# Mutations in a nanobody modelled against a Sphingobacterium acetyltransferase

A lone histidine marks the site examined here on a GCN5 family acetyltransferase from Sphingobacterium. It lies on a strand that leads through a short loop into a helix bearing aromatic and acidic side chains. All structures and outcomes below came from computation, and none was checked by experiment.

Target sequence: MLQYLTDDQIKAKLRLGKSEEQWLGYVQEDDYIILKWLRIDREEDKSFSVVYFESFDEGNEDFMDIYAFSLVDPDKPFGVIHIFPGIVDALEFANFTYKASSHRYISAGMIQEEYRDYMER

Starting nanobody sequence: QVQLVESGGGLVQPGGRLRLSCAASGFDFSEAYLQWYRQSPGTERELVAAILGSGSLTDYGDSVKGRFTISRDNAKTTVYLEMNSLKPEDTATYYCSAADPEGQYWGRGTQVTVSS

Residues are numbered sequentially along each chain, without an antibody numbering scheme, and belong to the nanobody unless marked as the target's. Each variant was compared with the parent sequence, meaning the best design at that point.

## Ala32Pro + Tyr33Phe + Asp100Tyr

In CDR1, Ala32 grazed target Phe96 and Tyr33 rested against target Phe84 and Phe93. In CDR3, Asp100 made a backbone hydrogen bond to target His82. The mutations were predicted to hurt binding and were dropped. The complex could not be modelled reliably, so no single mutation could be blamed.

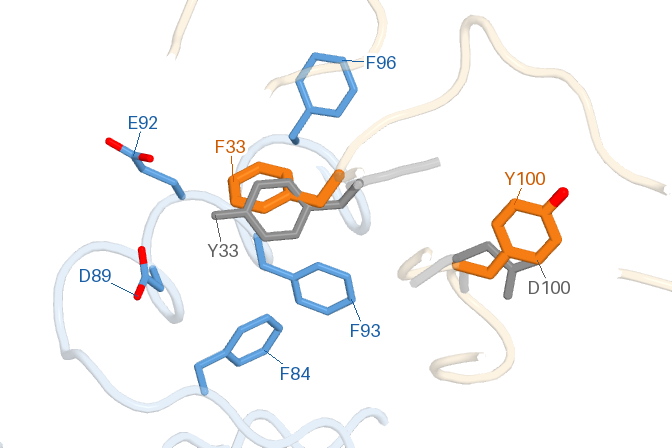
Tyr33Phe and Asp100Tyr near target Phe84, Phe93 and Phe96, with old side chains gray, new ones orange and target residues blue. The close-ups each come from a single predicted structure, whose polar contacts are dashed; the discussion ignores those that don't recur across predictions.

## Gly103Ala

Gly103, in CDR3, made a backbone hydrogen bond to target His82. With alanine there, the modelled association seemed to deteriorate, and the parent was kept. No dependable placement emerged. The methyl group may have disturbed the loop in this parent.

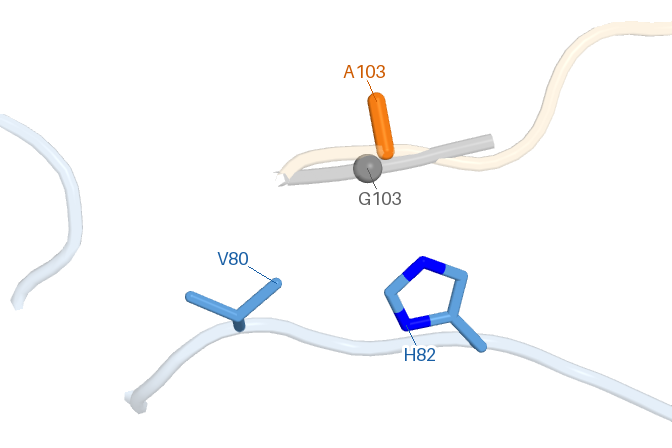
Gly103Ala beside target Val80 and His82.

## Asp100Asn + Gly103Glu + Gln104Leu

These CDR3 residues held the target strand, Asp100 and Gly103 through backbone hydrogen bonds to its His82, and Gln104 through a bond to its Ile83 backbone. The mutations shifted predicted binding very unfavorably and were discarded. The variant's position was uncertain, although leucine could not have supplied glutamine's side-chain hydrogen bond.

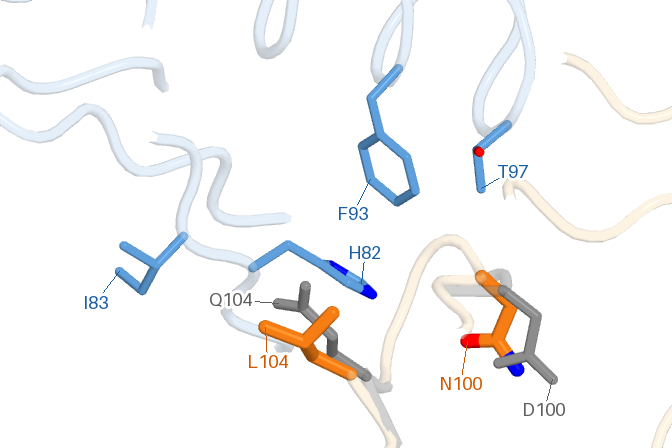
Asp100Asn and Gln104Leu, superimposed on the parent complex, near target His82, Ile83 and Phe93.

## Glu31Ile

Glu31, in CDR1, only brushed target Phe96. In predicted binding, isoleucine was a step backward, and the parent stood. No trustworthy complex was obtained, and so light an original contact did not explain the loss.

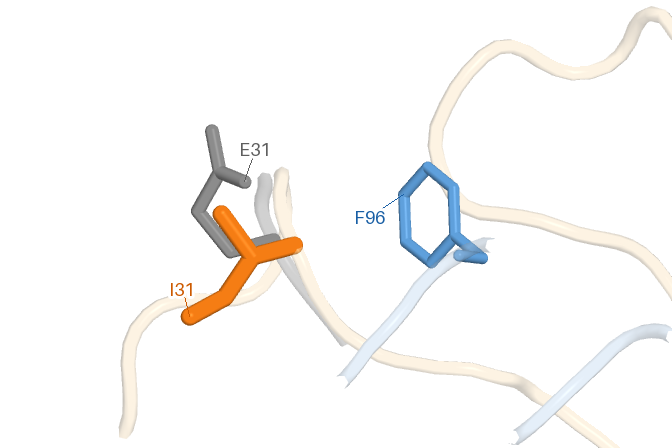
Glu31Ile beside target Phe96.

## Ala99Ser

Ala99, at the base of CDR3, lay against target Phe93. The computed effect of serine was favorable, and this variant became the parent sequence. Ser99 kept that contact, while the Asp100 backbone bond to target His82 disappeared. These contacts did not account for the gain, though a small hydroxyl group may suit a position between aromatic and polar neighbors.

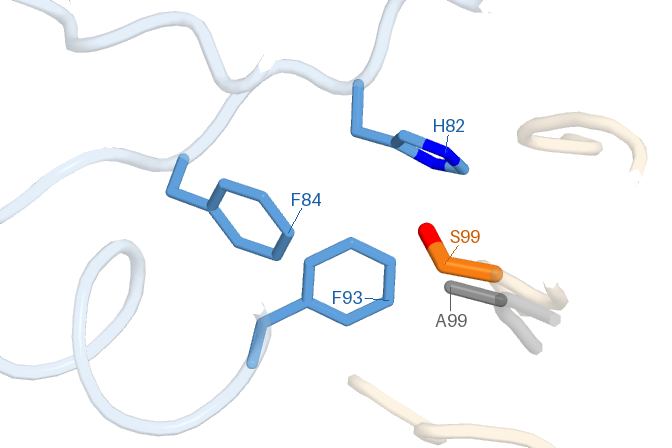
Ala99Ser among target His82, Phe84 and Phe93.

## Tyr33Phe + Gly53Pro + Gly103Ala

Tyr33 now hydrogen-bonded to target Asp89 besides contacting target Phe84 and Phe93. Gly53, in CDR2, skimmed target Phe96, and Gly103 skimmed target Val80 and His82. The combination was predicted to weaken binding and was not retained.

Phe33 kept the aromatic contacts but lost the hydrogen bond, Pro53 settled against target Phe96, and Ala103 remained peripheral. Ser99 and the Asp100 backbone gained bonds to target His82. The missing hydroxyl or Gly103Ala, already unfavorable alone, may have outweighed these additions.

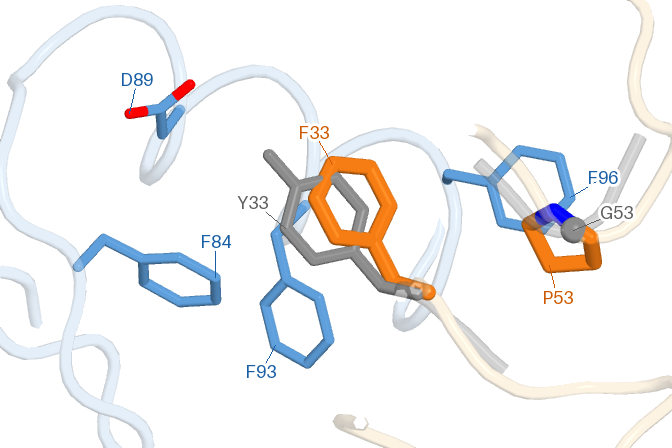
Tyr33Phe and Gly53Pro near target Phe84, Asp89, Phe93 and Phe96.

## Glu31Ile + Leu52Asn + Gly53Pro

All three original residues faced target Phe96, Leu52 of CDR2 closely and the others marginally. With these mutations, the modelled association seemed to improve greatly, and all were carried forward.

Asn52 lay against target Glu92 and hydrogen-bonded to it, Pro53 covered target Phe96, and Ile31 still touched that ring only lightly. Tyr33 gained a bond to target Glu92 and contact with Phe96, and Gln35 bonded to the target Ile83 backbone. Losses included the Tyr37 contact with target Pro85 and the Glu102 salt bridge with target Lys76. An amide facing the carboxylate and a proline facing the aromatic ring plausibly matched the helix better, although neither was tested alone.

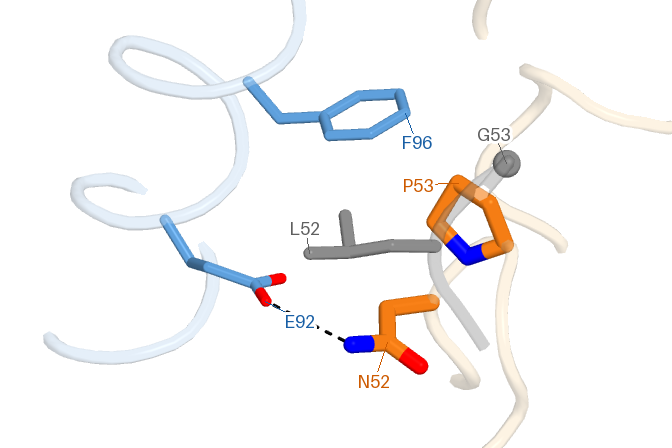
Leu52Asn and Gly53Pro beside target Glu92 and Phe96.

## Pro53Leu + Leu57Trp + Glu102Phe

Pro53 covered target Phe96, Leu57 of CDR2 leaned on target Val88 and Glu92, and Glu102 of CDR3 bonded through its backbone to target Lys76. In this parent, the mutations moved predicted binding sharply downward and were rejected.

Phe102 preserved the backbone bond, but Leu53 scarcely reached target Phe96, and Trp57 traded target Val88 for Asp89. Tyr33 also lost target Phe96. The larger CDR2 side chains may have loosened the fit along the helix, despite contacts gained elsewhere.

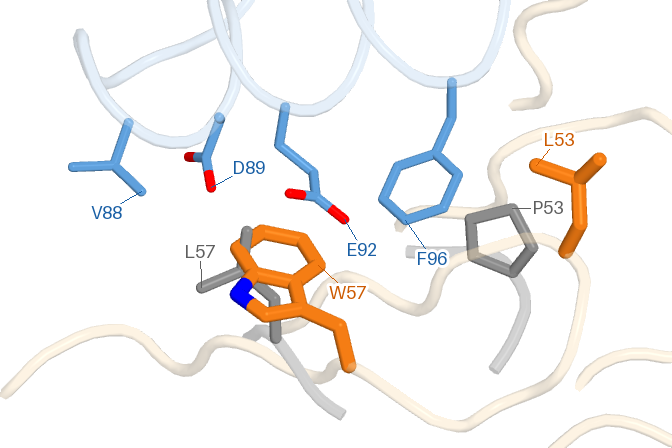
Pro53Leu and Leu57Trp along target Val88, Asp89, Glu92 and Phe96.

## Pro53Ala + Ser99Val + Gly103Tyr

Pro53 contacted target Phe96, and Gly103 lay loosely near target Val80 and His82. Ser99 now sat against target His82 and Phe93, hydrogen-bonding to the histidine. The variant fell far behind the parent in predicted binding and was set aside. It could not be placed with confidence. Valine's lack of a hydroxyl was one possible cause.

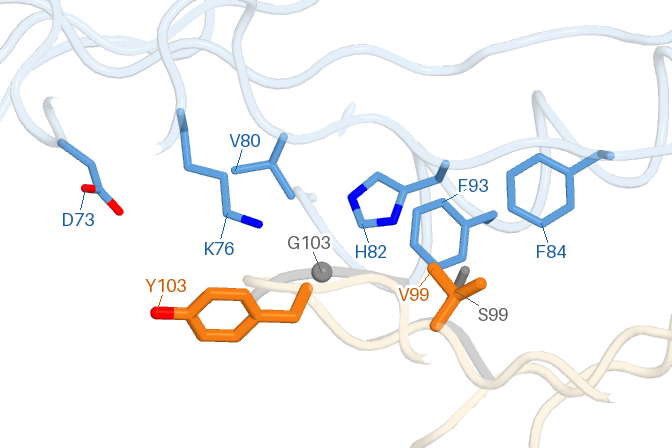
Ser99Val and Gly103Tyr near target Lys76, Val80, His82 and Phe93.

## Leu57Asn

Leu57 spanned target Val88 and Glu92. The computed effect of asparagine was unfavorable, so leucine stayed. Asn57 hydrogen-bonded to target Glu92 but gave up Val88, and Tyr33 lost its own bond to that glutamate. The mutation apparently sacrificed a nonpolar contact merely to exchange one hydrogen bond for another.

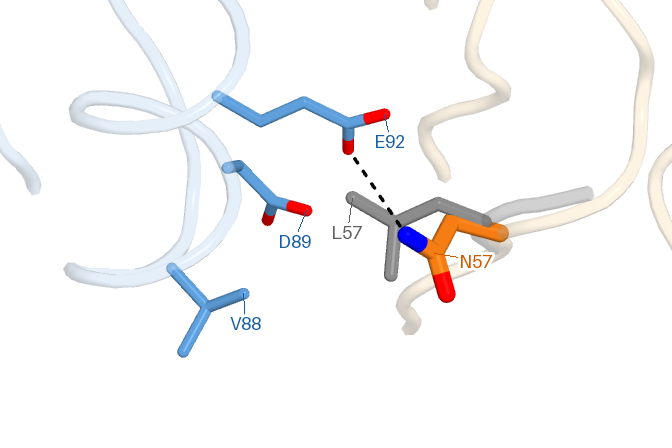
Leu57Asn beside target Val88, Asp89 and Glu92.

## Ile31Ser + Tyr33Lys + Leu57Ser

Ile31 grazed target Phe96, and Leu57 met target Val88 and Glu92. Tyr33 nestled among target Phe84, Glu92, Phe93 and Phe96, hydrogen-bonding to the glutamate's side chain and backbone. The set was predicted to hurt binding severely and was dropped. No reliable complex resulted. A charged lysine probably suited the aromatic cluster poorly, even with acidic residues nearby.

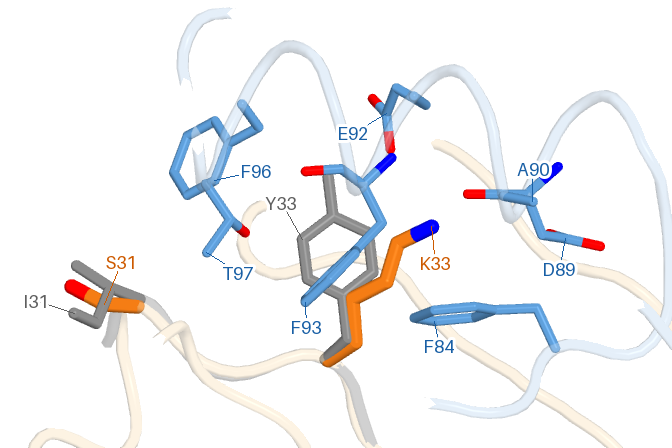
Tyr33Lys and Ile31Ser, superimposed on the parent complex, near target Phe84, Glu92, Phe93 and Phe96.

## Leu57Ser + Glu102Asp + Gln104Asn

Leu57 contacted target Val88 and Glu92, the Glu102 backbone bonded to target Lys76, and Gln104 brushed the target strand from Ile81 to Ile83. With these mutations, the modelled association seemed to deteriorate markedly, and the parent remained. The binding geometry was unresolved. Removing leucine's nonpolar surface may have contributed, as with Leu57Asn.

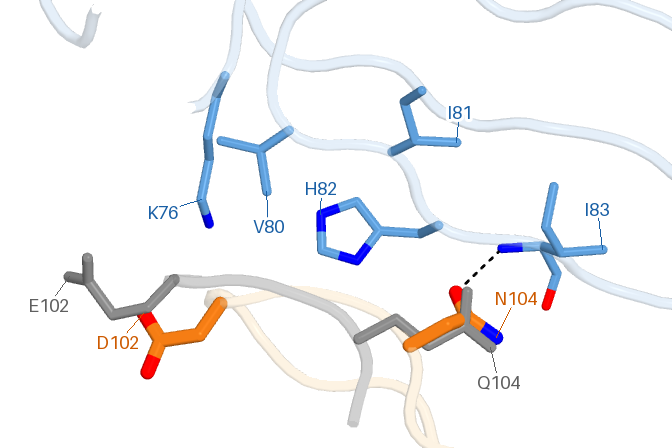
Gln104Asn and Glu102Asp near target Lys76, Val80, His82 and Ile83.

## Tyr33Phe + Glu102Tyr + Gly103Asp

Tyr33 occupied the target's aromatic cluster and bonded to its Glu92. The Glu102 backbone bonded to target Lys76, while Gly103 hardly engaged target Val80 and His82. The mutations shifted predicted binding favorably, giving a new parent sequence.

Phe33 retained the packing without the hydrogen bonds, Tyr102 only grazed target Lys76 and Val80, and Asp103 formed a salt bridge with target Lys76. That charge pairing was a plausible source of the gain, but it was not isolated. The tyrosine hydroxyl appeared dispensable in this background.

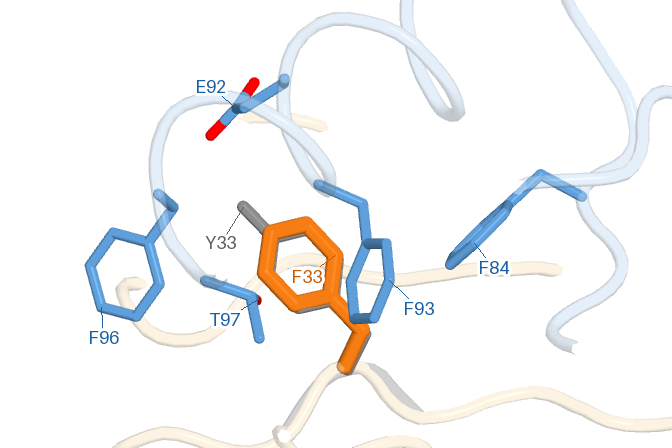
Tyr33Phe among target Phe84, Glu92, Phe93 and Phe96.

## Asn52Tyr + Leu57Phe + Asp100Gly

Asn52 bonded to target Glu92, Leu57 lay on target Val88 and Glu92, and Asp100 made only glancing contacts around target His82 and Phe93. In predicted binding, the variant was a large step backward and was discarded. Its placement was unreliable. The added rings may have crowded the helix, or glycine may have made CDR3 too flexible.

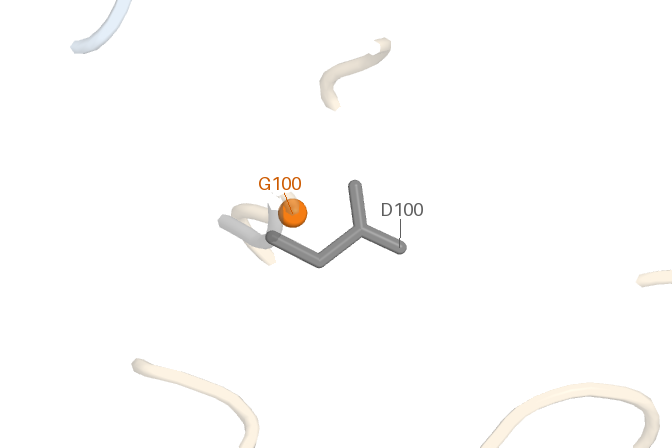
Asp100Gly, with no target residue close enough to be drawn.

## Ala50Pro

Ala50, at the start of CDR2, rested against target Pro85. The computed effect of proline was unfavorable, and alanine was kept. Pro50 maintained that contact, but Asp59 lost contact with target Pro85 and Asp89. Proline's constrained backbone may have displaced the neighboring part of CDR2.

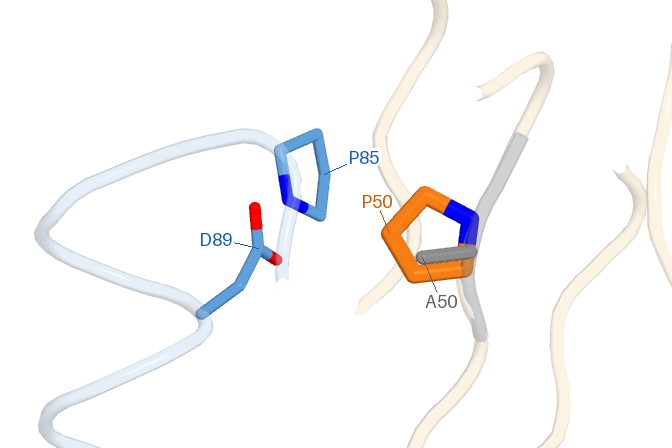
Ala50Pro near target Pro85 and Asp89.

## Phe33Leu

Phe33 sat among target Phe84, Glu92, Phe93 and Phe96. Leucine was predicted to weaken binding greatly and was rejected. No credible complex was obtained. Since both tyrosine and phenylalanine had been accommodated, the position probably needed a broad, flat ring rather than hydrophobicity alone.

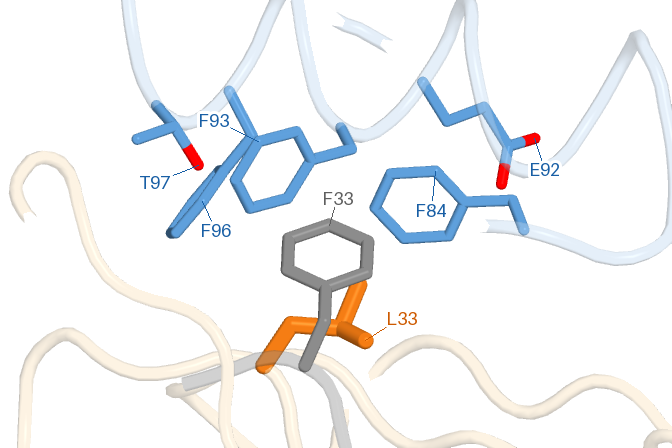
Phe33Leu among target Phe84, Glu92, Phe93 and Phe96.

## Leu57Tyr + Asp59Ala + Pro101Ser

Leu57 contacted target Val88 and Glu92. Asp59, in CDR2, touched target Pro85 and the like-charged Asp89. Pro101, in CDR3, lay against target Thr97 and made a backbone bond to target Tyr98. With these mutations, the modelled association seemed to worsen sharply, and the parent stood. The arrangement was too uncertain to interpret, and any relief of charge repulsion may have been masked by the other changes.

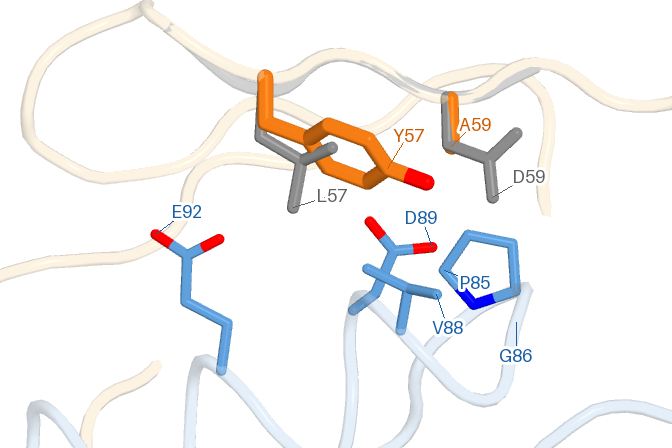
Leu57Tyr and Asp59Ala, superimposed on the parent complex, near target Pro85, Val88, Asp89 and Glu92.

## Asn52Leu + Pro53Ala + Asp103Gly

Asn52 bonded to target Glu92, Pro53 covered target Phe96, and Asp103 paired with target Lys76. The mutations shifted predicted binding very unfavorably and were not kept.

Ala53 still met target Phe96, but Leu52 and Gly103, both starting residues, made only faint contacts. Leu47, Ala50 and Leu57 lost target Phe84, Pro85 and Val88, respectively. Although the Tyr102 backbone gained a bond to target Lys76, removing the hydrogen bond and salt bridge probably loosened the wider interface.

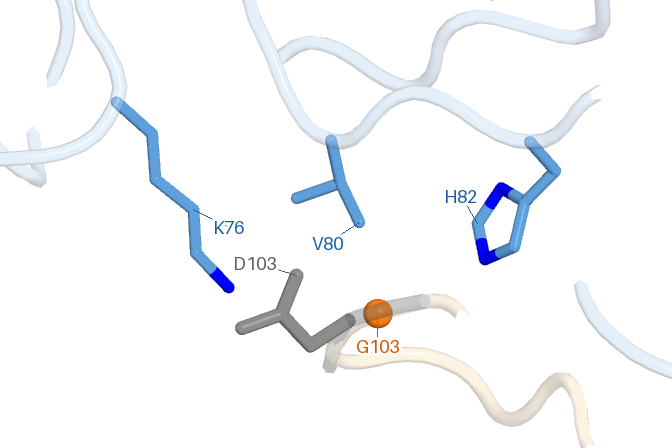
Asp103Gly near target Lys76, Val80 and His82.

## Ser99Asp + Asp103Asn + Gln104Lys

Ser99 bonded to target His82, Asp103 paired with target Lys76, and Gln104 bonded to the target Ile83 backbone. In predicted binding, the variant fell far below the parent and was dropped. The nanobody shifted on the target, none of the new residues held a stable contact, and Tyr37, Leu47 and Asn52 also lost interactions. Placing a charge beside target Phe93 while removing the salt bridge may have dislodged CDR3.

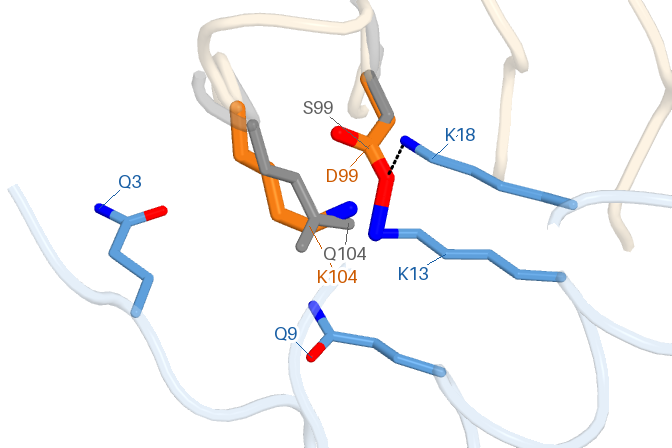
Ser99Asp and Gln104Lys, with parent and variant superimposed, and target Gln3, Gln9, Lys13 and Lys18 drawn.

## The final design

The best design carried Glu31Ile + Tyr33Phe + Leu52Asn + Gly53Pro + Ala99Ser + Glu102Tyr + Gly103Asp. It was predicted to bind far better than the starting nanobody, and its interface was modelled with confidence.

Final sequence: QVQLVESGGGLVQPGGRLRLSCAASGFDFSIAFLQWYRQSPGTERELVAAINPSGSLTDYGDSVKGRFTISRDNAKTTVYLEMNSLKPEDTATYYCSASDPYDQYWGRGTQVTVSS

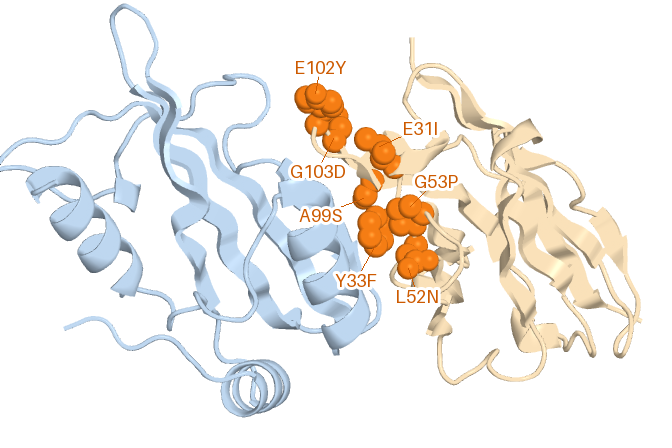
The whole final complex, with the target pale blue, the nanobody pale orange and side chains that differ from the start as orange spheres.

## What the predictions favor for this target

The predictions favored an aromatic ring at position 33, set among target Phe84, Phe93 and Phe96, with Pro53 and Ile31 also covering target Phe96. Along the helix, they favored an amide at 52 for target Glu92, leucine at 57 for target Val88, and Pro101 against target Thr97. Leu47 and Ala50 supplied nonpolar contact with target Pro85.

The target strand and adjoining loop called for polar partners: a small hydroxyl at 99 for target His82, Gln35, Tyr37 and Gln104 for the target Ile83 backbone, and a carboxylate at 103 for target Lys76. Only Ala99Ser improved predicted binding in isolation. The other gains belonged to combinations, and Glu31Ile alone had been unfavorable.

The clearest mutations to avoid were leucine at 33, proline at 50, asparagine at 57 and alanine at 103. Evidence from combinations also argued against lysine at 33, serine or aromatic residues at 57, and valine or aspartate at 99.